Tuning a nanobody against a DUF2442 domain-containing protein from Dialister

Target, the Dialister DUF2442 protein (possibly one domain of it): LHEPYRRQRQMCIRDSIEIVSDKEIKLFYENGEIRLLDLSPWFKGDFMGELRNPDYFRKAKIFPLTEDTICWPRGQDIAPHEVYEMSRKVST

Starting nanobody (VHH): EVQLVESGGGLVQAGESLRLSCAASGSSSPYLYMGWYRQPPGKQREGVAAIYYDGTIEYAESVKGRFAISKANAKNTVYLQMNSLRPEDTAVYYCKVNDYSRSYWGQGTQVTVSS

The two are predicted to dock like this:
């Protein structure tokens, strides 16, 4: 879950995420928080804009070494702190 | 801020070799991932090779046995040795590096393989 370097806080996502629409991913954090992330702000430009394709968007996975962000097969990823900060907590 | 310096591209004939380099600097944390992607003319960017912090190495099937990725940790530099180059390897090659904060992409270096 953690890399060998010391970090003050790391929020880890469990082994899976839930694709809930063509632009939204539900994130299940280890601290019990469930958060919803709208990815449409990243649907810009030629490279990141490929995420607008629903078939490709669904290929999202948790980044395996840190488990604190999401990535796609062609190399797209999101900064971990943005995944947390731009998501919103959903009711339990 | 992380900066990436890519080098080593160029024009070669089929069957020849090239070695790409990407030197990373400016991170206050270790680099978790160092890798290479390429974008052939008129096609989408695709993964080529990657090396992870734990030493795991991945290759695209189309380059296995011909390309080799390595790194020099003391220099924070990743290399791609490209042997037995084919015209279909023609592409802009991009270095990608992740630290704990985000990913960073190089500006790209052109590799052109003539028949």
């Amino acid at each position: 879950l953690h890399e060998p370097y010391r970090r003050q806080r790391q929020m880890c996502i469990r082994d899976s995420i839930e694709i809930v629409s063509d632009k939204e991913i539900k994130l299940f954090y280890e601290n019990g928080e469930i958060r919803l992330l709208d990815l449409s702000p990243w649907f810009k430009g030629d490279f990141m804009g490929e995420l607008r394709n629903p078939d490709y968007f669904r290929k999202a996975k948790i980044f395996p070494l840190t488990e604190d962000t999401i990535c796609w097969p062609r190399g797209q990823d999101i900064a971990p702190h943005e995944v947390y900060e731009m998501s919103r907590k959903v009711s339990t | 801020e992380v900066q990436l310096v890519e080098s080593g591209g160029g024009l070669v004939q089929a069957g020849e070799s090239l070695r790409l380099s990407c030197a990373a600097s400016g991170s206050s944390s270790p680099y978790l991932y160092m890798g290479w992607y390429r974008q052939p003319p008129g096609k989408q960017r695709e993964g080529v090779a990657a090396i992870y912090y734990d030493g795991t190495i991945e290759y695209a099937e189309s380059v296995k046995g011909r390309f080799a990725i390595s790194k020099a940790n003391a220099k924070n530099t990743v290399y791609l040795q490209m042997n037995s180059l084919r015209p279909e390897d023609t592409a802009v090659y991009y270095c990608k590096v992740n630290d704990y904060s985000r990913s960073y992409w190089g500006q790209g270096t052109q590799v052109t393989v003539s028949s």

The site combines target loops and helices. Target Asp77 forms a salt bridge with binder Lys96 and hydrogen bonds with Asn98 and Ser103, all in CDR3. The binder's framework covers target Phe47, Arg74 and Gly75, while its CDR loops meet target Pro4, Tyr5, Leu65 and Thr66. Numbering is sequential along each chain and follows no antibody scheme.

All structures and binding effects here are computed estimates, and none has been checked by experiment. Each trial modifies the best design so far, the incumbent, and is compared with it.

1. Y53D in CDR2 and Y100R in CDR3 are together predicted to destabilize the complex severely. In the incumbent, binder Tyr53 rests on target Pro4, and binder Tyr100 lies against target Tyr5 and Thr66. With both rings replaced by charged groups, the nanobody has no reliable placement. Lost aromatic packing is a plausible cause, but this trial cannot separate the changes.

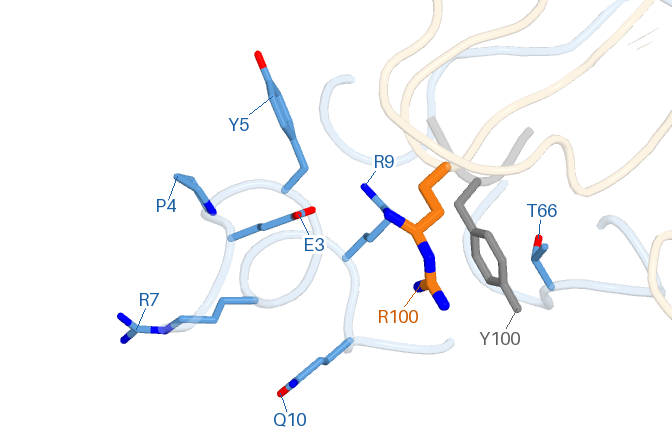
Y100R near target Pro4, Tyr5 and Thr66, with the old side chain in gray, the new one in orange and target residues in blue. Here and below, any dashes link polar atoms that lie close in one sampled model; the description keeps to bonds found in a majority of the models.

2. S29L, in CDR1, scores far below the incumbent. Binder Ser29 has no consistent contact with the target, and the leucine variant cannot be positioned with confidence. The contacts do not explain this loss, though a bulky hydrophobic residue might alter the loop's shape.

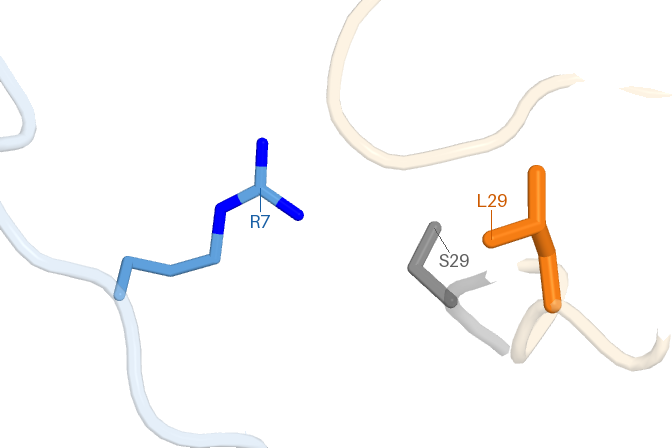
S29L near target Arg7, with the variant overlaid on the incumbent's pose.

3. Y53E is predicted to bind much more weakly. The change removes the CDR2 ring that covers target Pro4, and no dependable binding geometry emerges. Glutamate is costly to remove from water, so its charge may be unwelcome beside this nonpolar patch.

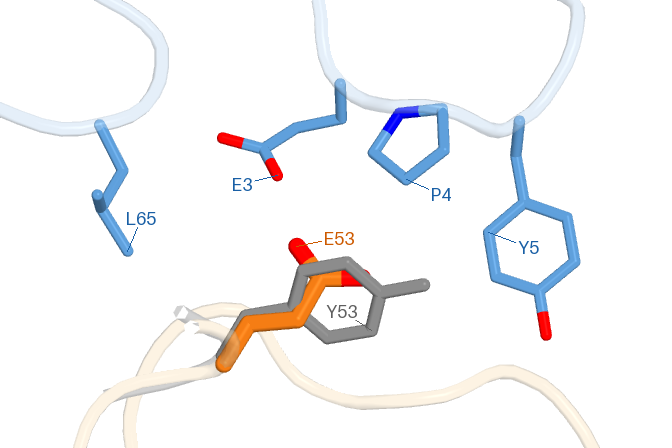
Y53E superimposed on the incumbent's pose, with target Glu3, Pro4, Tyr5 and Leu65.

4. Combining S29F in CDR1 with S103A in CDR3 is computed to be highly unfavorable. Alanine lacks the hydroxyl that binder Ser103 offers to target Asp77, and phenylalanine adds bulk at a position with no regular target partner. The modeled complex becomes uncertain, and either change could be responsible.

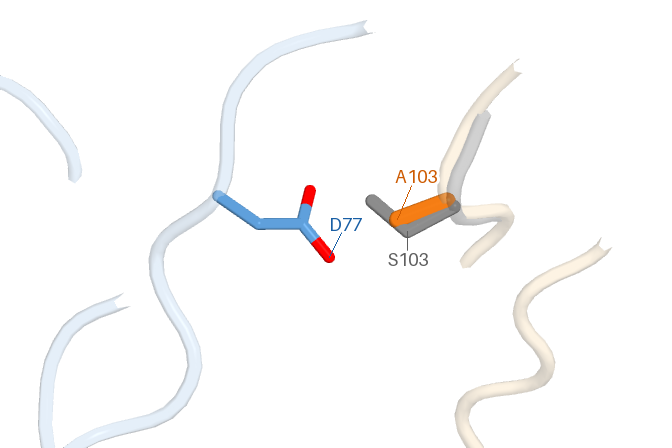
S103A beside target Asp77, overlaid on the incumbent's pose.

5. S103N is predicted to diminish binding sharply. Asparagine can donate hydrogen bonds, but it is longer than serine and may not reproduce the close fit to target Asp77. The variant's placement is too doubtful to show what the amide does.

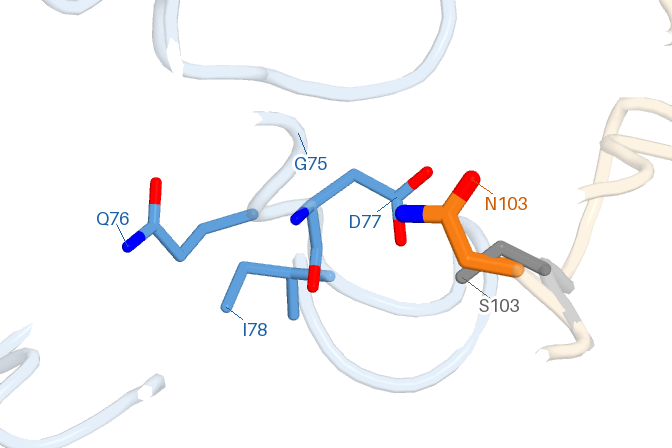
S103N laid onto the incumbent's pose, next to target Gly75, Gln76, Asp77 and Ile78.

6. D54P in CDR2 plus S101Y in CDR3 scores below the incumbent. Binder Asp54 grazes target Leu65, whereas proline keeps no lasting contact. Binder Tyr101 only brushes target Ala79 and Pro80, as serine does, and adds a faint touch on Gln8. Binder Tyr53 also leaves target Pro4. The larger ring appears to gain little, and proline may distort CDR2.

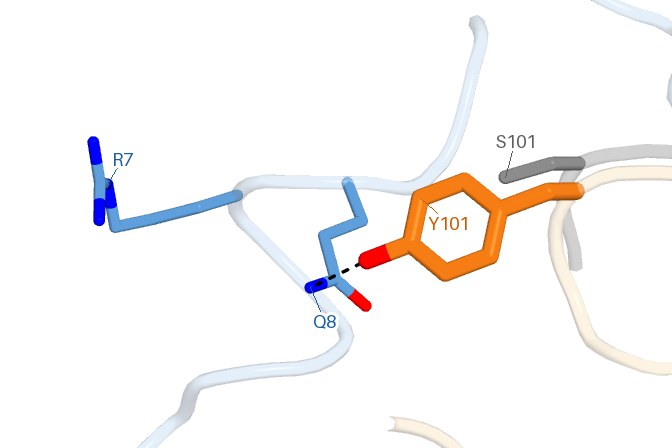
S101Y with target Arg7 and Gln8.

7. Y52R, in CDR2, is predicted to destabilize the complex greatly. Binder Tyr52 lies against target Leu65, while the arginine variant finds no convincing orientation. A leucine side chain offers nothing to offset a positive charge, so an aromatic ring is probably the better partner.

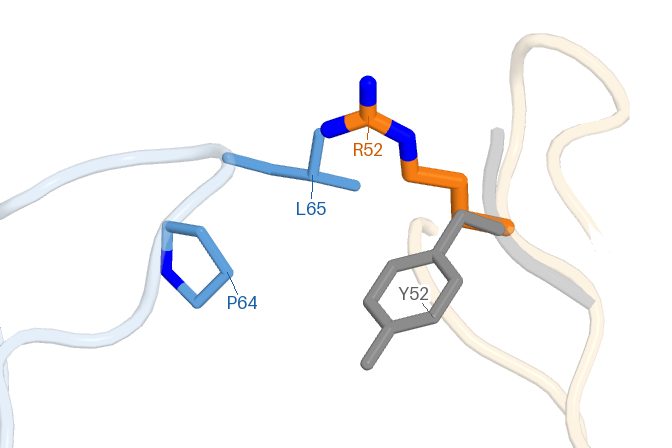
Y52R near target Pro64 and Leu65, superimposed on the incumbent's pose.

8. With S101V and S103Y, both in CDR3, the nanobody is predicted to bind far more weakly. Binder Ser101 only skims target Ala79 and Pro80, but binder Ser103 hydrogen-bonds to target Asp77. Crowding there is a reasonable guess, although the changes come together and yield no trustworthy structure of the complex.

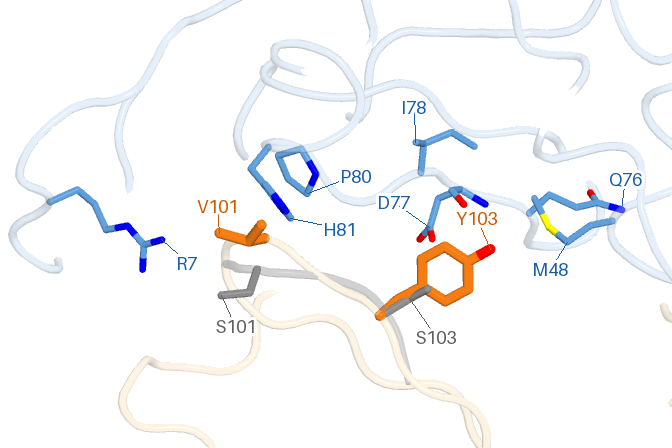
S103Y and S101V overlaid on the incumbent's pose, with target residues including Asp77, Ile78, Pro80 and His81.

9. L32V in CDR1 with S101A in CDR3 is predicted to boost binding greatly, and both changes enter the incumbent. Binder Leu32 only grazes target Leu65 and Thr66, whereas the shorter, branched valine settles against Thr66. Binder Ala101 remains peripheral, lightly touching target Ala79, Pro80 and His81. In CDR2, Tyr52 gains packing with target Phe63 and Asp54 with target Leu65, while Tyr53 leaves target Pro4. The new side chains may let the loops seat more closely, but neither change can be credited alone.

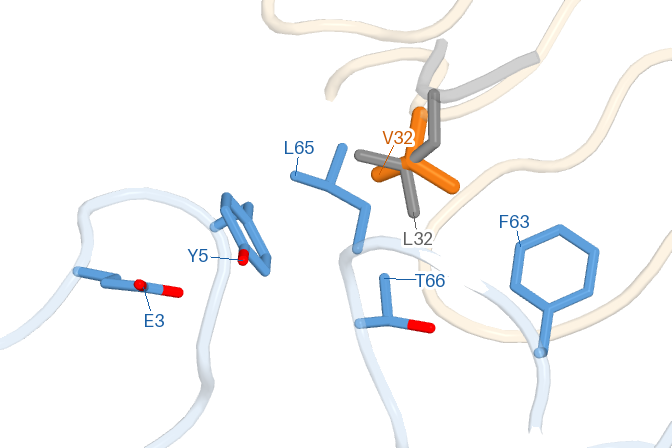
L32V among target Glu3, Tyr5, Phe63, Leu65 and Thr66.

10. Y100S scores far below the new incumbent. Binder Tyr100 both lies against target Tyr5 and hydrogen-bonds to its backbone. Serine still touches Tyr5, but the hydrogen bond disappears and the nanobody shifts on the target. A ring here may help brace CDR3 in a way that so short a side chain cannot.

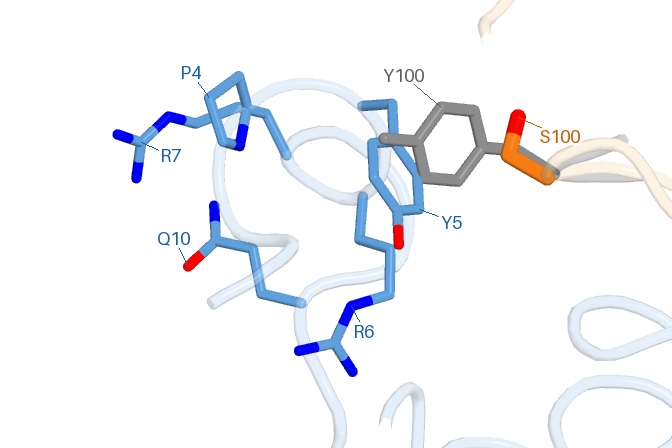
Y100S near target Pro4, Tyr5, Arg6, Arg7 and Gln10.

11. N98R, in CDR3, is predicted to stabilize the complex and is carried forward. Binder Asn98 hydrogen-bonds to target Asp77. Arginine instead forms a salt bridge with target Asp68, hydrogen-bonds to Thr66 and lies against Phe63 and Pro80. Its long stem and charged tip seem well matched to a nonpolar surface bordered by an acid. Elsewhere, binder Tyr53 picks up target His2 and Thr66, and binder Tyr52 loses target Phe63.

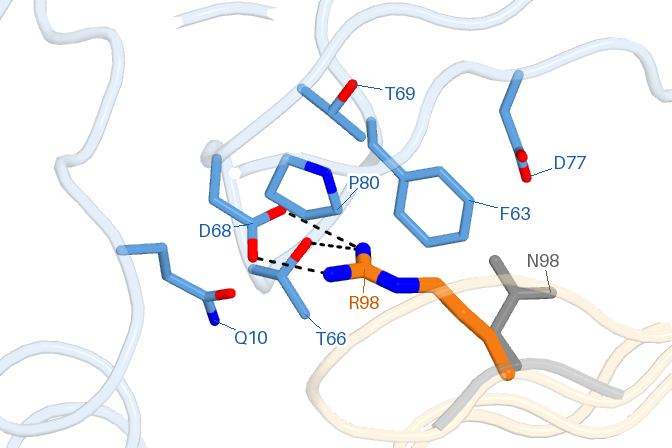
N98R with target Phe63, Thr66, Asp68, Asp77 and Pro80.

12. S103Y, this time alone, is computed to be strongly unfavorable. The serine's hydrogen bond to target Asp77 gives way to one with that residue's backbone, and the ring leans on target Asp77 and Ile78. Binder Tyr53 also loses target Thr66. Added contact apparently cannot replace a small hydroxyl at the right distance, which agrees with the S103N result.

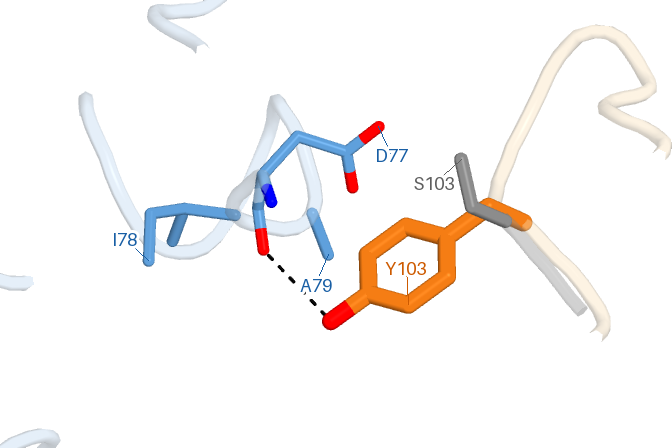
S103Y beside target Asp77, Ile78 and Ala79.

13. Y52F scores about level with the incumbent, so tyrosine stays. Both rings cover target Pro64 and Leu65, although binder Tyr53 loses its contact with target Thr66 in the variant. Taken with Y52R, this suggests that the aromatic surface matters and the hydroxyl contributes little.

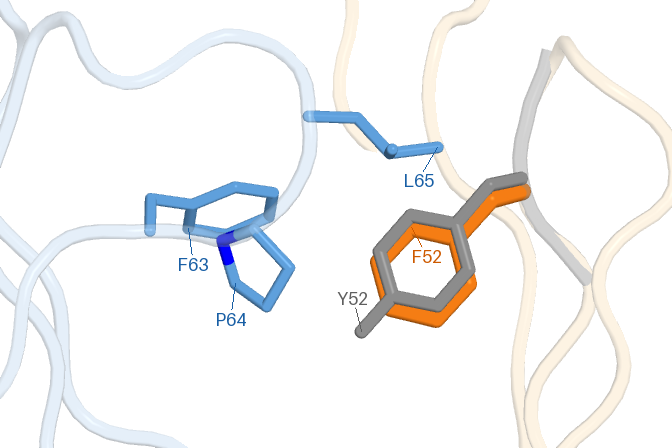
Y52F with target Phe63, Pro64 and Leu65.

14. R98G is predicted to diminish binding drastically. Glycine removes the side chain that links CDR3 to target Phe63, Thr66, Asp68 and Pro80, and the nanobody's position becomes uncertain. The missing interactions are the likely cause, perhaps compounded by a more flexible loop.

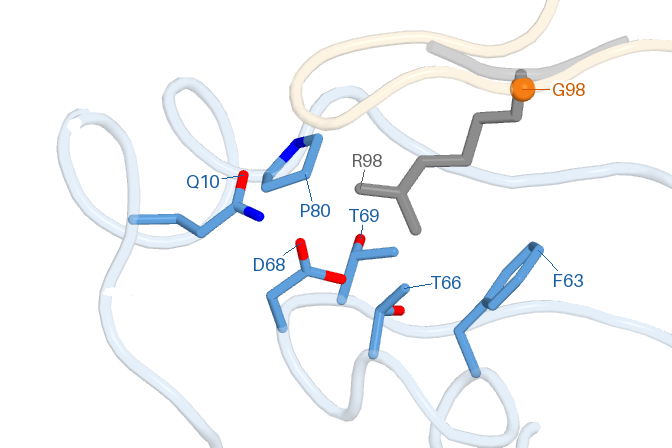
R98G laid onto the incumbent's pose, near target Phe63, Thr66, Asp68 and Pro80.

15. V32L in CDR1 and Y100H in CDR3 leave predicted binding essentially unchanged, and neither is kept. The restored leucine meets target Thr66, as valine does. Binder His100 rests on target Arg9, whereas the incumbent's Tyr100 contacts target Tyr5 and Gln8, and binder Tyr53 loses target His2. Valine may be dispensable by now and another ring may serve at position 100, though opposing effects could also cancel.

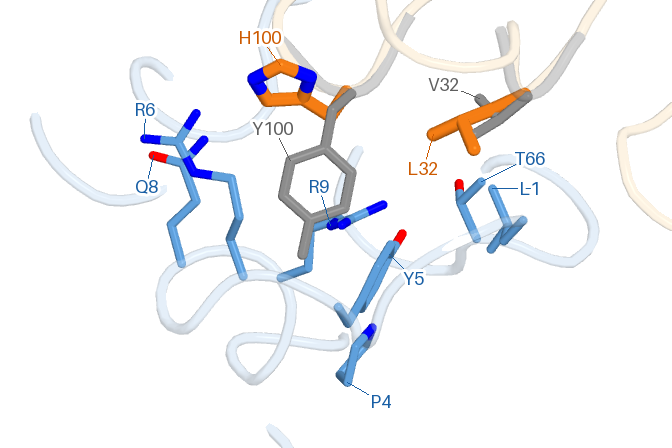
Y100H and V32L with target residues including Tyr5, Gln8, Arg9 and Thr66.

16. Y53G is computed to be roughly neutral, and the incumbent stands. Binder Tyr53 touches target Leu1, His2, Leu65 and Thr66, while glycine holds no stable contact, so that packing appears to add little. The Y53E penalty may therefore reflect the added charge more than the missing ring, though that trial uses a different background.

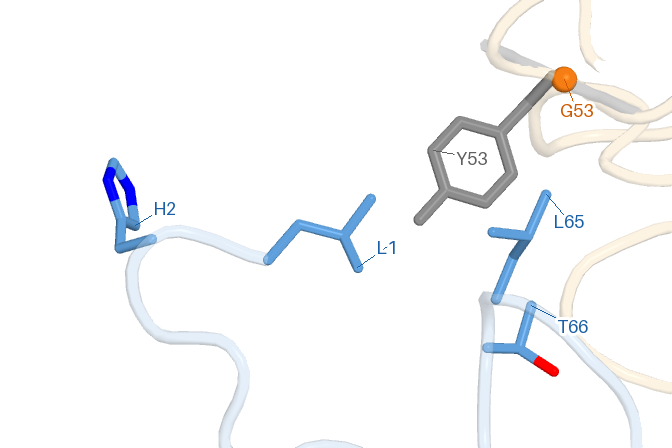
Y53G near target Leu1, His2, Leu65 and Thr66.

The best design overall comes from trial 11 and carries L32V, N98R and S101A. It is predicted to bind far more tightly than the starting nanobody, and its interface is modeled with confidence.

Final sequence: EVQLVESGGGLVQAGESLRLSCAASGSSSPYVYMGWYRQPPGKQREGVAAIYYDGTIEYAESVKGRFAISKANAKNTVYLQMNSLRPEDTAVYYCKVRDYARSYWGQGTQVTVSS

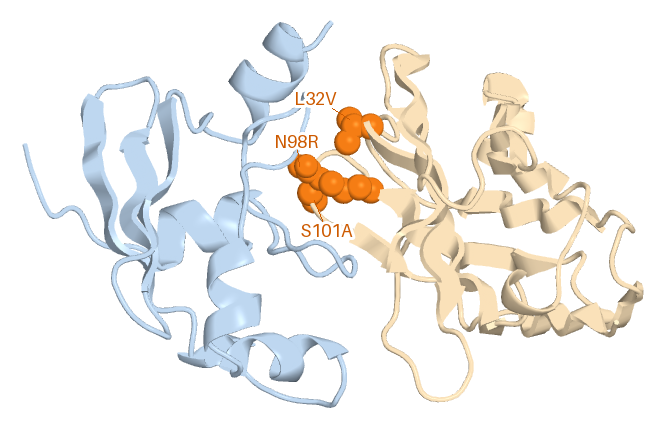
The whole final complex, with the target in pale blue, the binder in pale orange and the side chains from L32V, N98R and S101A as orange spheres.

For this target, the predictions favor a CDR3 that engages the acids Asp68 and Asp77. Binder position 98 does best with arginine, which reaches target Asp68 while covering Phe63 and Pro80. Binder position 103 favors serine's small hydroxyl beside target Asp77. Binder Lys96 pairs with the same acid and bonds to the backbone of target Gly75, while framework Tyr37, Gln44, Arg45 and Trp105 cover target Phe47, Arg74 and Gly75. The lysine and those framework residues are never varied, so their importance is inferred from contacts alone.

Around this core, the predictions favor an aromatic ring at binder position 52, either tyrosine or phenylalanine, over target Pro64 and Leu65. They also favor a ring at binder position 100, with histidine tolerated alongside V32L. Compact Val32 and Ala101 are favorable as a pair, and Tyr53 appears optional in the final design despite its broad contact.

The changes to avoid, on these predictions, are larger side chains at binder position 103, glycine at 98, serine at 100, arginine at 52, acids at 53 and bulky hydrophobic residues at 29.